# Design review: an antibody Fv against an ATP cone protein

Target, an ATP cone domain-containing protein from Eubacteriales (possibly a single domain): MKVTKRDGRIQDFDKNKIKVSIMRASDDAKIPLNTSDIENITDSILKEMPEKDVVEVIEIHKVAIKVLKDFGFNKIALLFDEASSLT

Starting heavy-chain and light-chain variable domains: VH: QVQLVQSGAEVKKPGESLKISCKGSGYTFTKFFIGWVRQKPGKGLEWVGIINPSSGNTRYSPSFQGLVTFSADKSSSTAYLQWSSLQASDTAIYYCARDERFFAEPDFDVWGQGTTVTVSS VL: QSVLTQPPSASGTPGQRVTISCSGGSSNIGIYFVNWYQQLPATAPKLLIYNNNERLSGVSDRFSGSKSGTSASLAISGLQSVDEADYFCAAYDRSVRGALFGGGTKLTVL

Folding the sequences together gives this model.
Amino acid sequence: MKVTKRDGRIQDFDKNKIKVSIMRASDDAKIPLNTSDIENITDSILKEMPEKDVVEVIEIHKVAIKVLKDFGFNKIALLFDEASSLT
Amino acid sequence: QVQLVQSGAEVKKPGESLKISCKGSGYTFTKFFIGWVRQKPGKGLEWVGIINPSSGNTRYSPSFQGLVTFSADKSSSTAYLQWSSLQASDTAIYYCARDERFFAEPDFDVWGQGTTVTVSS
Amino acid sequence: QSVLTQPPSASGTPGQRVTISCSGGSSNIGIYFVNWYQQLPATAPKLLIYNNNERLSGVSDRFSGSKSGTSASLAISGLQSVDEADYFCAAYDRSVRGALFGGGTKLTVL
Repeated sequence: MKVTKRDGRIQDFDKNKIKVSIMRASDDAKIPLNTSDIENITDSILKEMPEKDVVEVIEIHKVAIKVLKDFGFNKIALLFDEASSLT
Repeated sequence: QVQLVQSGAEVKKPGESLKISCKGSGYTFTKFFIGWVRQKPGKGLEWVGIINPSSGNTRYSPSFQGLVTFSADKSSSTAYLQWSSLQASDTAIYYCARDERFFAEPDFDVWGQGTTVTVSS
Repeated sequence: QSVLTQPPSASGTPGQRVTISCSGGSSNIGIYFVNWYQQLPATAPKLLIYNNNERLSGVSDRFSGSKSGTSASLAISGLQSVDEADYFCAAYDRSVRGALFGGGTKLTVL
């Protein structure tokens, strides 16, 4: 699976980029997630990803927000959305 | 062609205010963040902070918190950096740079040409 | 205080391989990805390497990046006089909650 960035660059998918983005959002929410939480959220994002050869970054972002809400991390989901907008 | 074009060089005295601009073209301005980077004469790069032009939300480096203000005008695709009271230590080149930033990385793929700000009495 | 530490200078002769180190910590390089920027004299910086080791389109394959633990390295093989520039590493830092640049390395081709 490959990812298209907003500037049109294409790169290999790296689930570690999702993990560090969730970690940043949890830090911003002041709700620290342990390694197990981050792995479970990341795995759920991977399972809900569109079945395509190339996925846009914005599609990954939308799935991540939905999964965070499904896990009950509403504040993290809010700040994950605002992490693309900063706080 | 994706470009960031900055306003021209400025010569100011301590205590004066200043607002410099960074105009984006060739892309959807509100889909990318704008970072500001300072480079003092003969020195390295310093991250000043970042703005999301879509929301107006900002984050300043701790070293610059309270010293500068960012803003953006979506209708003109322009970001701004401003000081209410310049100091001699603000003498530097100020760059704006576009940041793709959906994953926690400083991904500055397009840079403005820089605006030289000189503050002297 | 979070910092990315680079040697202030590096040098080599044409055709040699040179490496530029970037030393950080657990709040930045230890968990985040590293970019490298080239700044030619009197010009704006330009993105050279992103995602630790990926070259921007149009960047020579003589340039390569790597990351191990809390450190990163930029390697330039087949050194050429046009490679004379300042080189900066950058990474996200948790305590800054934003970008952090290394102090820069001035590369001289002898």

Residues are numbered sequentially along each chain, not by an antibody scheme. All structures and binding outcomes here are computed, not measured.

The site on the target combines a basic strand-and-loop region (Lys5, Arg6, Arg9), a helix running past Lys17, Arg24 and Asp28, a neighbouring helix bearing Val57 and His61, and the C-terminal tail. Each variant is compared with the baseline, the best design so far.

## 1. Heavy-chain CDR-H1 and CDR-H3

The first variant is heavy-chain Lys31→Asp + Asp107→Glu. Lys31 hydrogen-bonds through its backbone to target Arg6, while Asp107 forms salt bridges with target Lys5 and Arg9.

In predicted binding, the advantage goes to the baseline. Glu107 keeps both bridges, but Asp31 only grazes Arg6. The lost hydrogen bond may matter, though the two substitutions cannot be separated here.

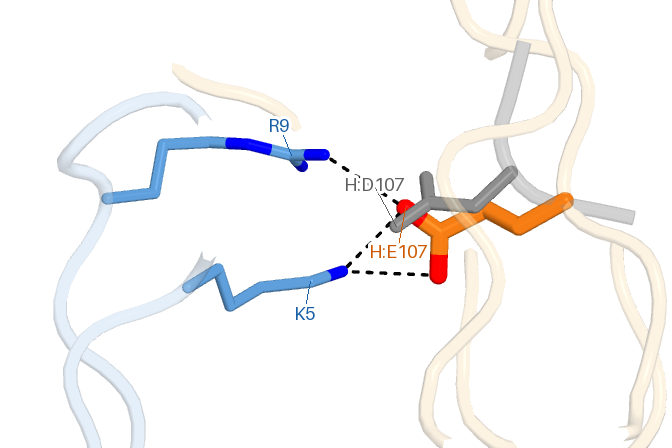
Heavy-chain Asp107→Glu beside target Lys5 and Arg9, with the old side chain gray, the new one orange and target residues blue. The close-ups each come from a single predicted structure, whose polar contacts are dashed; the text follows the consensus of the predictions, so the two can differ.

## 2. CDR-H2, CDR-H3, CDR-L1 and CDR-L3

This variant combines heavy-chain Asn52→Phe + Phe103→Arg with light-chain Tyr32→Ile + Arg97→Pro. On the target, Asn52 brushes Leu86, Phe103 rests against Lys17 and Val57, Tyr32 covers Val20, and Arg97 pairs with Asp28.

The binder is predicted to end up binding far worse, and the model cannot place it reliably. Removing two aromatic contacts and a salt bridge together is a plausible cause.

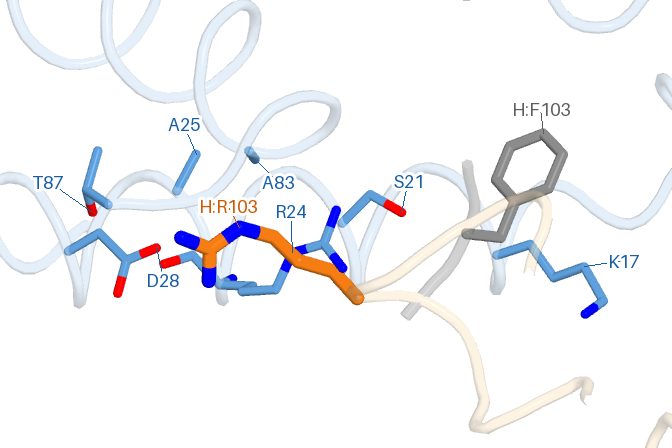
Heavy-chain Phe103→Arg, laid onto the earlier pose, near target Lys17, Ser21, Arg24 and Asp28.

## 3. Heavy-chain positions 33 and 100

Next is heavy-chain Phe33→Asn + Glu100→Asp. Phe33, in CDR-H1, lies against target Leu86. Glu100, in CDR-H3, contacts target Lys5 and Arg6 and hydrogen-bonds to the Arg6 backbone.

This sequence is expected to bind much more loosely, and no dependable pose emerges. The shorter Asp may fall short of Arg6, but that is conjecture.

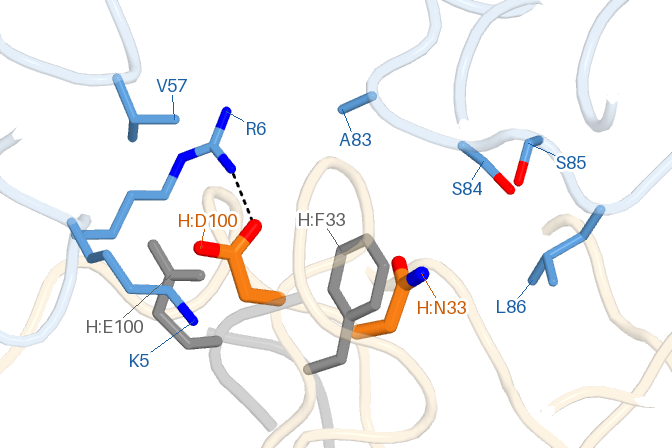
Heavy-chain Glu100→Asp and Phe33→Asn with target Lys5, Arg6 and Ala83 to Leu86.

## 4. CDR-H1, CDR-H2, CDR-H3 and CDR-L1

Heavy-chain Phe33→Gly + Ile50→Phe + Phe102→Leu comes with light-chain Phe33→Leu. Heavy-chain Phe33 and Ile50 share target Leu86, and Phe102 meets target Val57 and His61. Light-chain Phe33 lies along target Asn16 and Lys17.

Compared with the baseline, the variant shows a large loss of predicted affinity. Its placement is too uncertain to read contacts, although losing three interface rings at once could leave gaps.

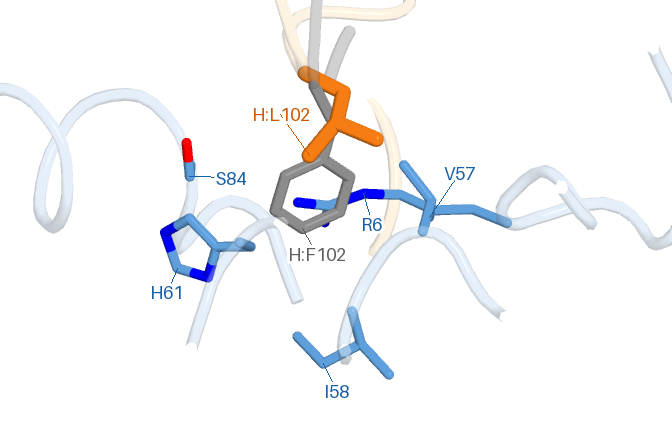
Heavy-chain Phe102→Leu near target Arg6, Val57, Ile58 and His61.

## 5. CDR-H2, CDR-H3, CDR-L1 and CDR-L2

Here heavy-chain Thr58→Ile + Asp109→Pro joins light-chain Phe33→Asn + Leu56→Phe. Thr58 skims target Thr87, Asp109 sits near the like-charged target Asp7, Phe33 covers target Asn16 and Lys17, and Leu56 touches target Arg9.

When these are introduced, modelled binding is greatly weakened, again without a trustworthy pose. Light-chain Phe33, replaced in both this and the previous variant, is one suspect. Proline could also distort CDR-H3.

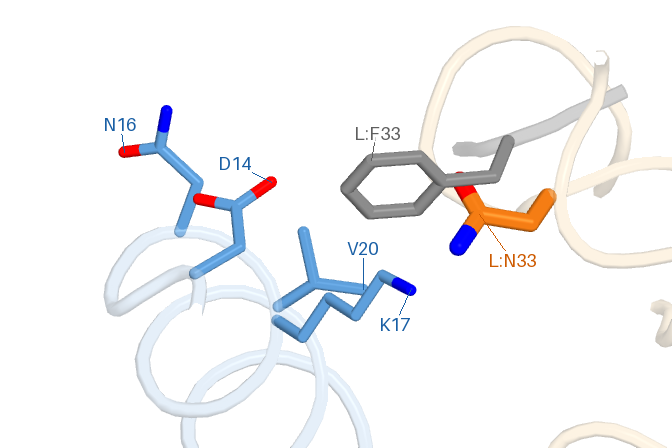
Light-chain Phe33→Asn beside target Asp14, Asn16, Lys17 and Val20.

## 6. Light-chain position 92

Light-chain Tyr92→Glu changes a CDR-L3 residue that leans against target Arg24.

Against the baseline, predicted binding is a tie. Glu92 forms a salt bridge with Arg24, but heavy-chain Phe33 and Ile50 lose target Leu86, and heavy-chain Arg59 approaches the like-charged Arg24. Gains and losses seem to cancel, and the starting design stays.

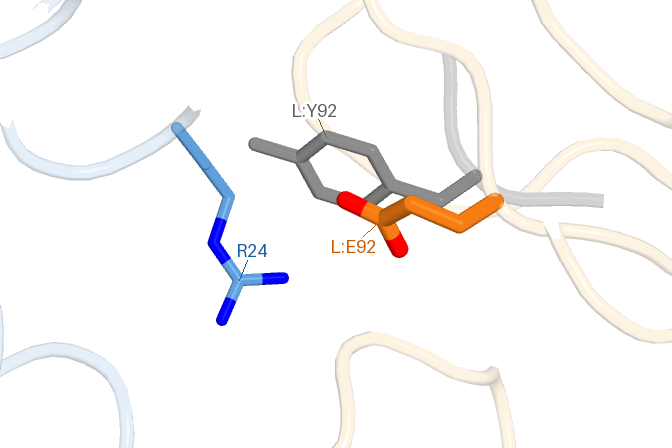
Light-chain Tyr92→Glu beside target Arg24.

## 7. CDR-H1, CDR-H3 and CDR-L3

This variant carries heavy-chain Phe33→Asn + Arg101→Gly + Asp109→His and light-chain Tyr92→Glu. Phe33 contacts target Leu86 and Tyr92 contacts target Arg24. Arg101 and Asp109 sit near like charges, target Arg24 and Asp7 respectively.

The binder is predicted to bind far better, and all four substitutions enter the baseline. Asn33 hydrogen-bonds to the backbone of target Ala83, Gly101 uses its backbone to bond with target Arg6, His109 only brushes Asp7, and Glu92 pairs with Arg24. Heavy-chain Asn52 and Ser55 add hydrogen bonds to target Ser85 and Glu82.

Relief of two repulsions and a more polar grip on the tail probably contribute. No single substitution earns the credit: Glu92 alone ties, and Asn33 also appears in the much weaker variant 3.

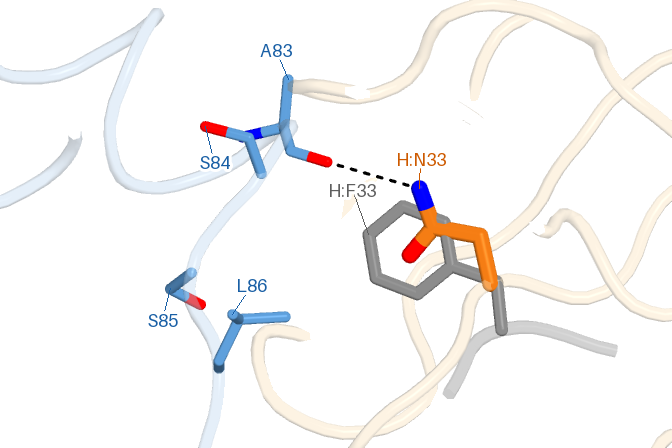
Heavy-chain Phe33→Asn beside target Ala83, Ser84, Ser85 and Leu86.

## 8. Heavy-chain position 107

Heavy-chain Asp107→Glu now appears alone. In this baseline, Asp107 forms a salt bridge only with target Lys5.

The sequence is predicted to bind more tightly and becomes the baseline. Glu107 reaches both Lys5 and target Arg9, and heavy-chain Glu100 gains a backbone hydrogen bond to Arg9. The extra methylene likely supplies the missing reach. In variant 1, Asp already made both bridges, leaving Glu little to add.

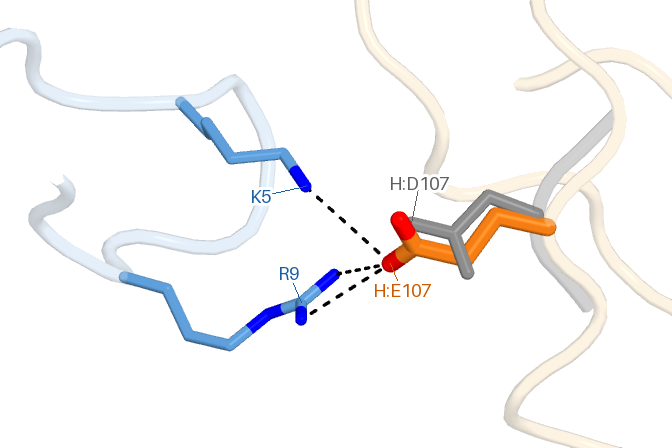
Heavy-chain Asp107→Glu between target Lys5 and Arg9.

## 9. CDR-H1, CDR-H2, CDR-H3 and CDR-L3

Heavy-chain Asn33→Arg + Ser55→Arg + Phe103→Leu is combined with light-chain Glu92→Leu. Asn33 bonds to target Ala83 and Ser85, Ser55 to target Glu82, and Glu92 pairs with target Arg24. Phe103 now nestles among target Ser21, Val57, Ile60, His61 and Phe80.

Relative to the baseline, computed affinity drops sharply, and the docking is unresolved. Bulky arginines may crowd the tail, while the leucines give up a ring and a salt bridge.

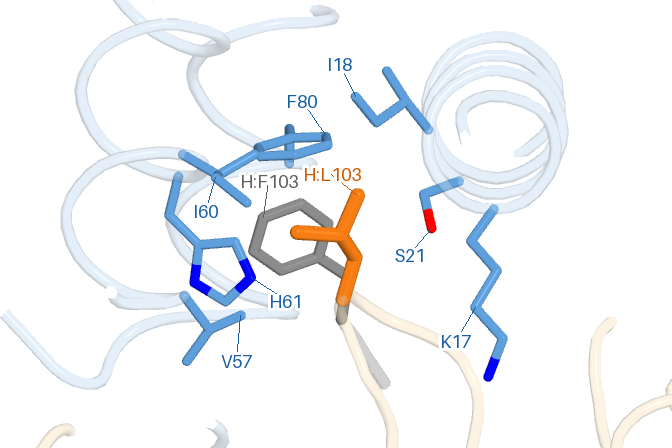
Heavy-chain Phe103→Leu among target Ser21, Val57, Ile60, His61 and Phe80.

## 10. Heavy-chain position 103

Heavy-chain Phe103→Arg, on its own, replaces the ring in the pocket lined by target Val57, Ile60, His61 and Phe80.

With this substitution, predicted binding is severely weakened. The pose shifts: Arg103 lies against target Arg24 and Ala25 and pairs with Asp28, while heavy-chain Asn33 loses its hydrogen bonds to the tail. The largely nonpolar pocket apparently rejects a charge, and a surface salt bridge does not compensate. This may also help explain variant 2.

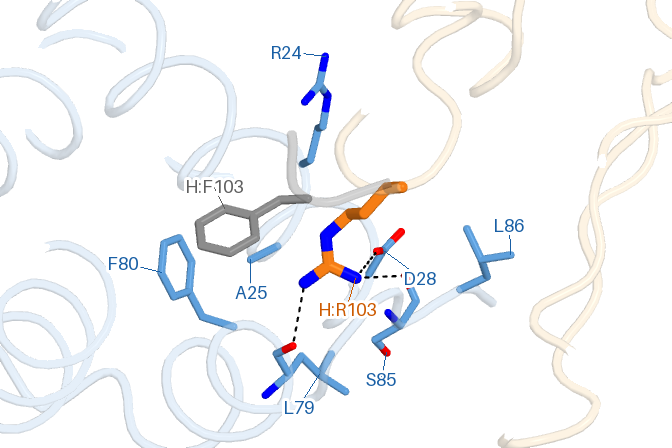
Heavy-chain Phe103→Arg near target Arg24, Ala25 and Asp28, with the old binder laid onto the new pose.

## 11. CDR-H1, CDR-H3, CDR-L3 and the light-chain framework

Heavy-chain Phe32→His + Phe102→Trp accompanies light-chain Tyr50→Trp + Arg94→Gly. On the target, Phe32 contacts Arg6 and Asp7, Phe102 contacts Lys17 and Val57, and Tyr50 grazes Arg9 and Gln11. Arg94 rests on Met23 and pairs with Asp27.

The predicted advantage lies heavily with the baseline. Trp102 spreads onto target Val3, Gln11 and Phe13, and Trp50 settles against Lys5, Arg9 and Gln11. However, His32 loses Asp7, Gly94 makes no lasting contact, and heavy-chain Asn33 releases target Ala83. The added surface seemingly cannot repay these specific interactions.

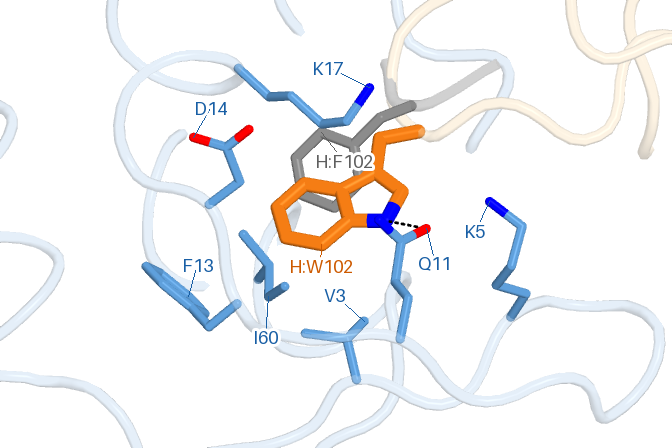
Heavy-chain Phe102→Trp among target Val3, Gln11, Phe13, Lys17 and Ile60.

## 12. Heavy-chain position 54

Heavy-chain Ser54→Gln lengthens a CDR-H2 residue that hydrogen-bonds to target Thr87.

The binder is expected to bind about as well as before, so Ser54 stays. Gln54 only skims target Ser85 and Thr87, suggesting that this bond to the last residue is worth little.

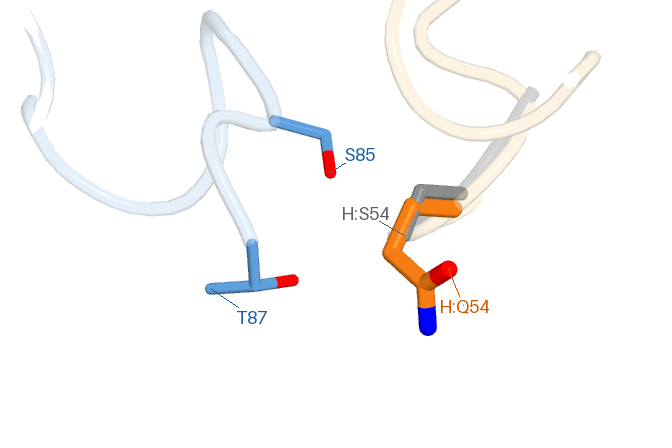
Heavy-chain Ser54→Gln beside target Ser85 and Thr87.

## 13. Heavy-chain positions 28, 32 and 104, with CDR-L3

Heavy-chain Thr28→Val + Phe32→Leu + Ala104→Gln joins light-chain Arg97→Val. Thr28 brushes target Thr87, Phe32 covers target Arg6 and Asp7, Ala104 contacts target Ala83 and Ser84, and Arg97 pairs with target Asp28.

This sequence is modelled as binding far more loosely. Neither valine holds a contact, and Leu32 keeps only Asp7. Gln104 bonds to the Ala83 backbone, but heavy-chain Thr30, Asn33 and Asn52 lose hydrogen bonds to the tail. Crowding there and the missing salt bridge are both possible causes.

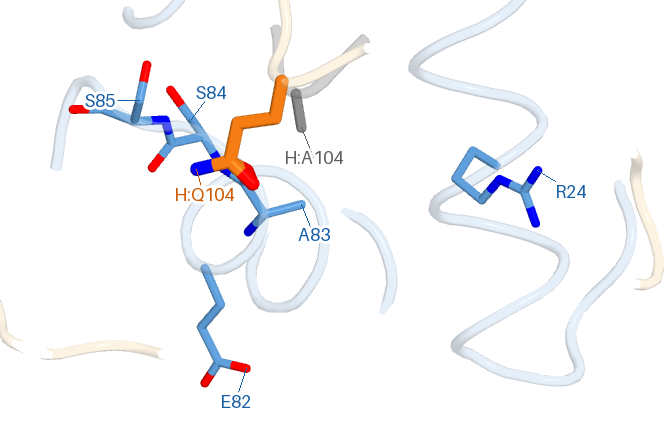
Heavy-chain Ala104→Gln near target Arg24 and Glu82 to Ser85.

## 14. CDR-H3 and CDR-L1

Heavy-chain Arg98→Phe is paired with light-chain Tyr32→Phe. Arg98 makes marginal contact with target Asp7, and Tyr32 lies over target Val20 and Met23.

Compared with the baseline, the variant loses predicted affinity. Light-chain Phe32 keeps both contacts, while Phe98 has no steady partner. Heavy-chain Asn33, Asn52 and Ser55 lose hydrogen bonds to the tail, an indirect effect that the local contacts do not explain.

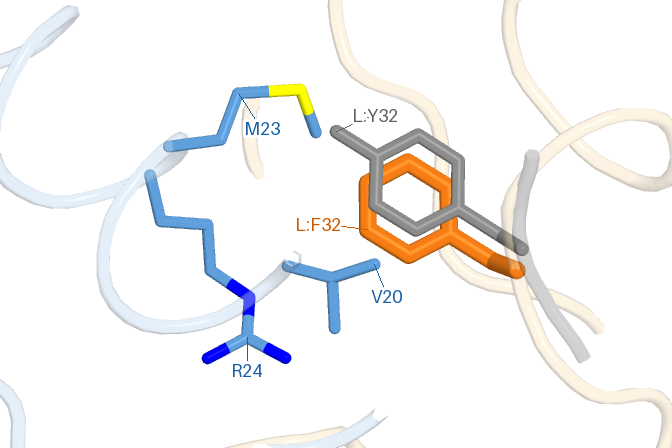
Light-chain Tyr32→Phe beside target Val20, Met23 and Arg24.

## 15. CDR-H2 and CDR-L2

Heavy-chain Asn57→Phe comes with light-chain Leu56→Ile. Asn57 rests against target Glu82, while Leu56 has no persistent contact in this baseline.

When the pair is introduced, predicted binding improves, and both are kept. Phe57 covers Glu82 and target Ala83, while Ile56 and light-chain Tyr50 close onto target Arg9. Extra packing at both edges probably outweighs two lost backbone hydrogen bonds, though either substitution could be responsible.

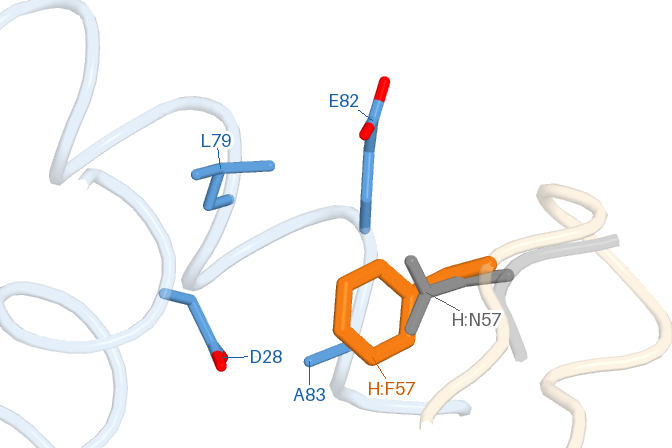
Heavy-chain Asn57→Phe near target Asp28, Leu79, Glu82 and Ala83.

## The best design

Variant 15 is best overall, with a confidently modelled interface and far better predicted binding than the start. It carries heavy-chain Phe33→Asn + Asn57→Phe + Arg101→Gly + Asp107→Glu + Asp109→His and light-chain Leu56→Ile + Tyr92→Glu.

Final sequence: VH: QVQLVQSGAEVKKPGESLKISCKGSGYTFTKFNIGWVRQKPGKGLEWVGIINPSSGFTRYSPSFQGLVTFSADKSSSTAYLQWSSLQASDTAIYYCARDEGFFAEPEFHVWGQGTTVTVSS VL: QSVLTQPPSASGTPGQRVTISCSGGSSNIGIYFVNWYQQLPATAPKLLIYNNNERISGVSDRFSGSKSGTSASLAISGLQSVDEADYFCAAEDRSVRGALFGGGTKLTVL

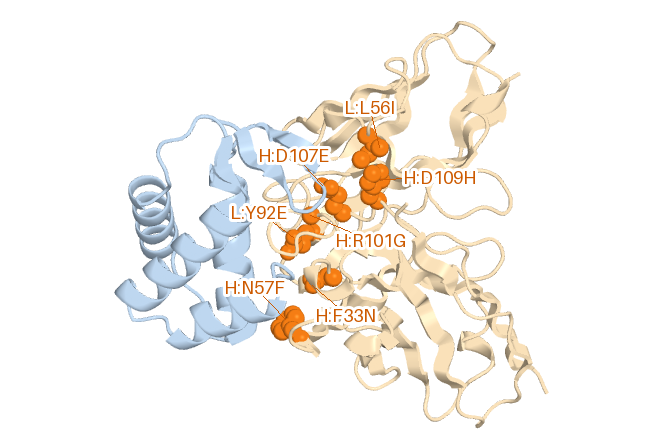
The whole final complex, with the target pale blue, the binder pale orange and side chains that differ from the start as orange spheres.

## What the target wants

The predictions favor an aromatic ring at heavy-chain 103, filling the pocket at target Val57, Ile60, His61 and Phe80, and a Glu at heavy-chain 107 long enough to bridge target Lys5 and Arg9. Single substitutions support both preferences.

Evidence from combined substitutions favors small polar side chains at heavy-chain 33, 52 and 55 for target Glu82 to Ser85, with a ring at 57 alongside. The best design also keeps aromatics at positions 32 and 33 of the light chain and 32 and 102 of the heavy chain. Its charges complement the target's: heavy-chain Glu105 meets Lys17, light-chain Glu92 meets Arg24, and light-chain Arg94 meets Asp27.

The predictions argue against a charge in the pocket and, less firmly, against like charges at heavy-chain 101 and 109, stripping light-chain Arg94 or Arg97, or adding bulk that disturbs the hydrogen bonds to target Glu82 to Ser85.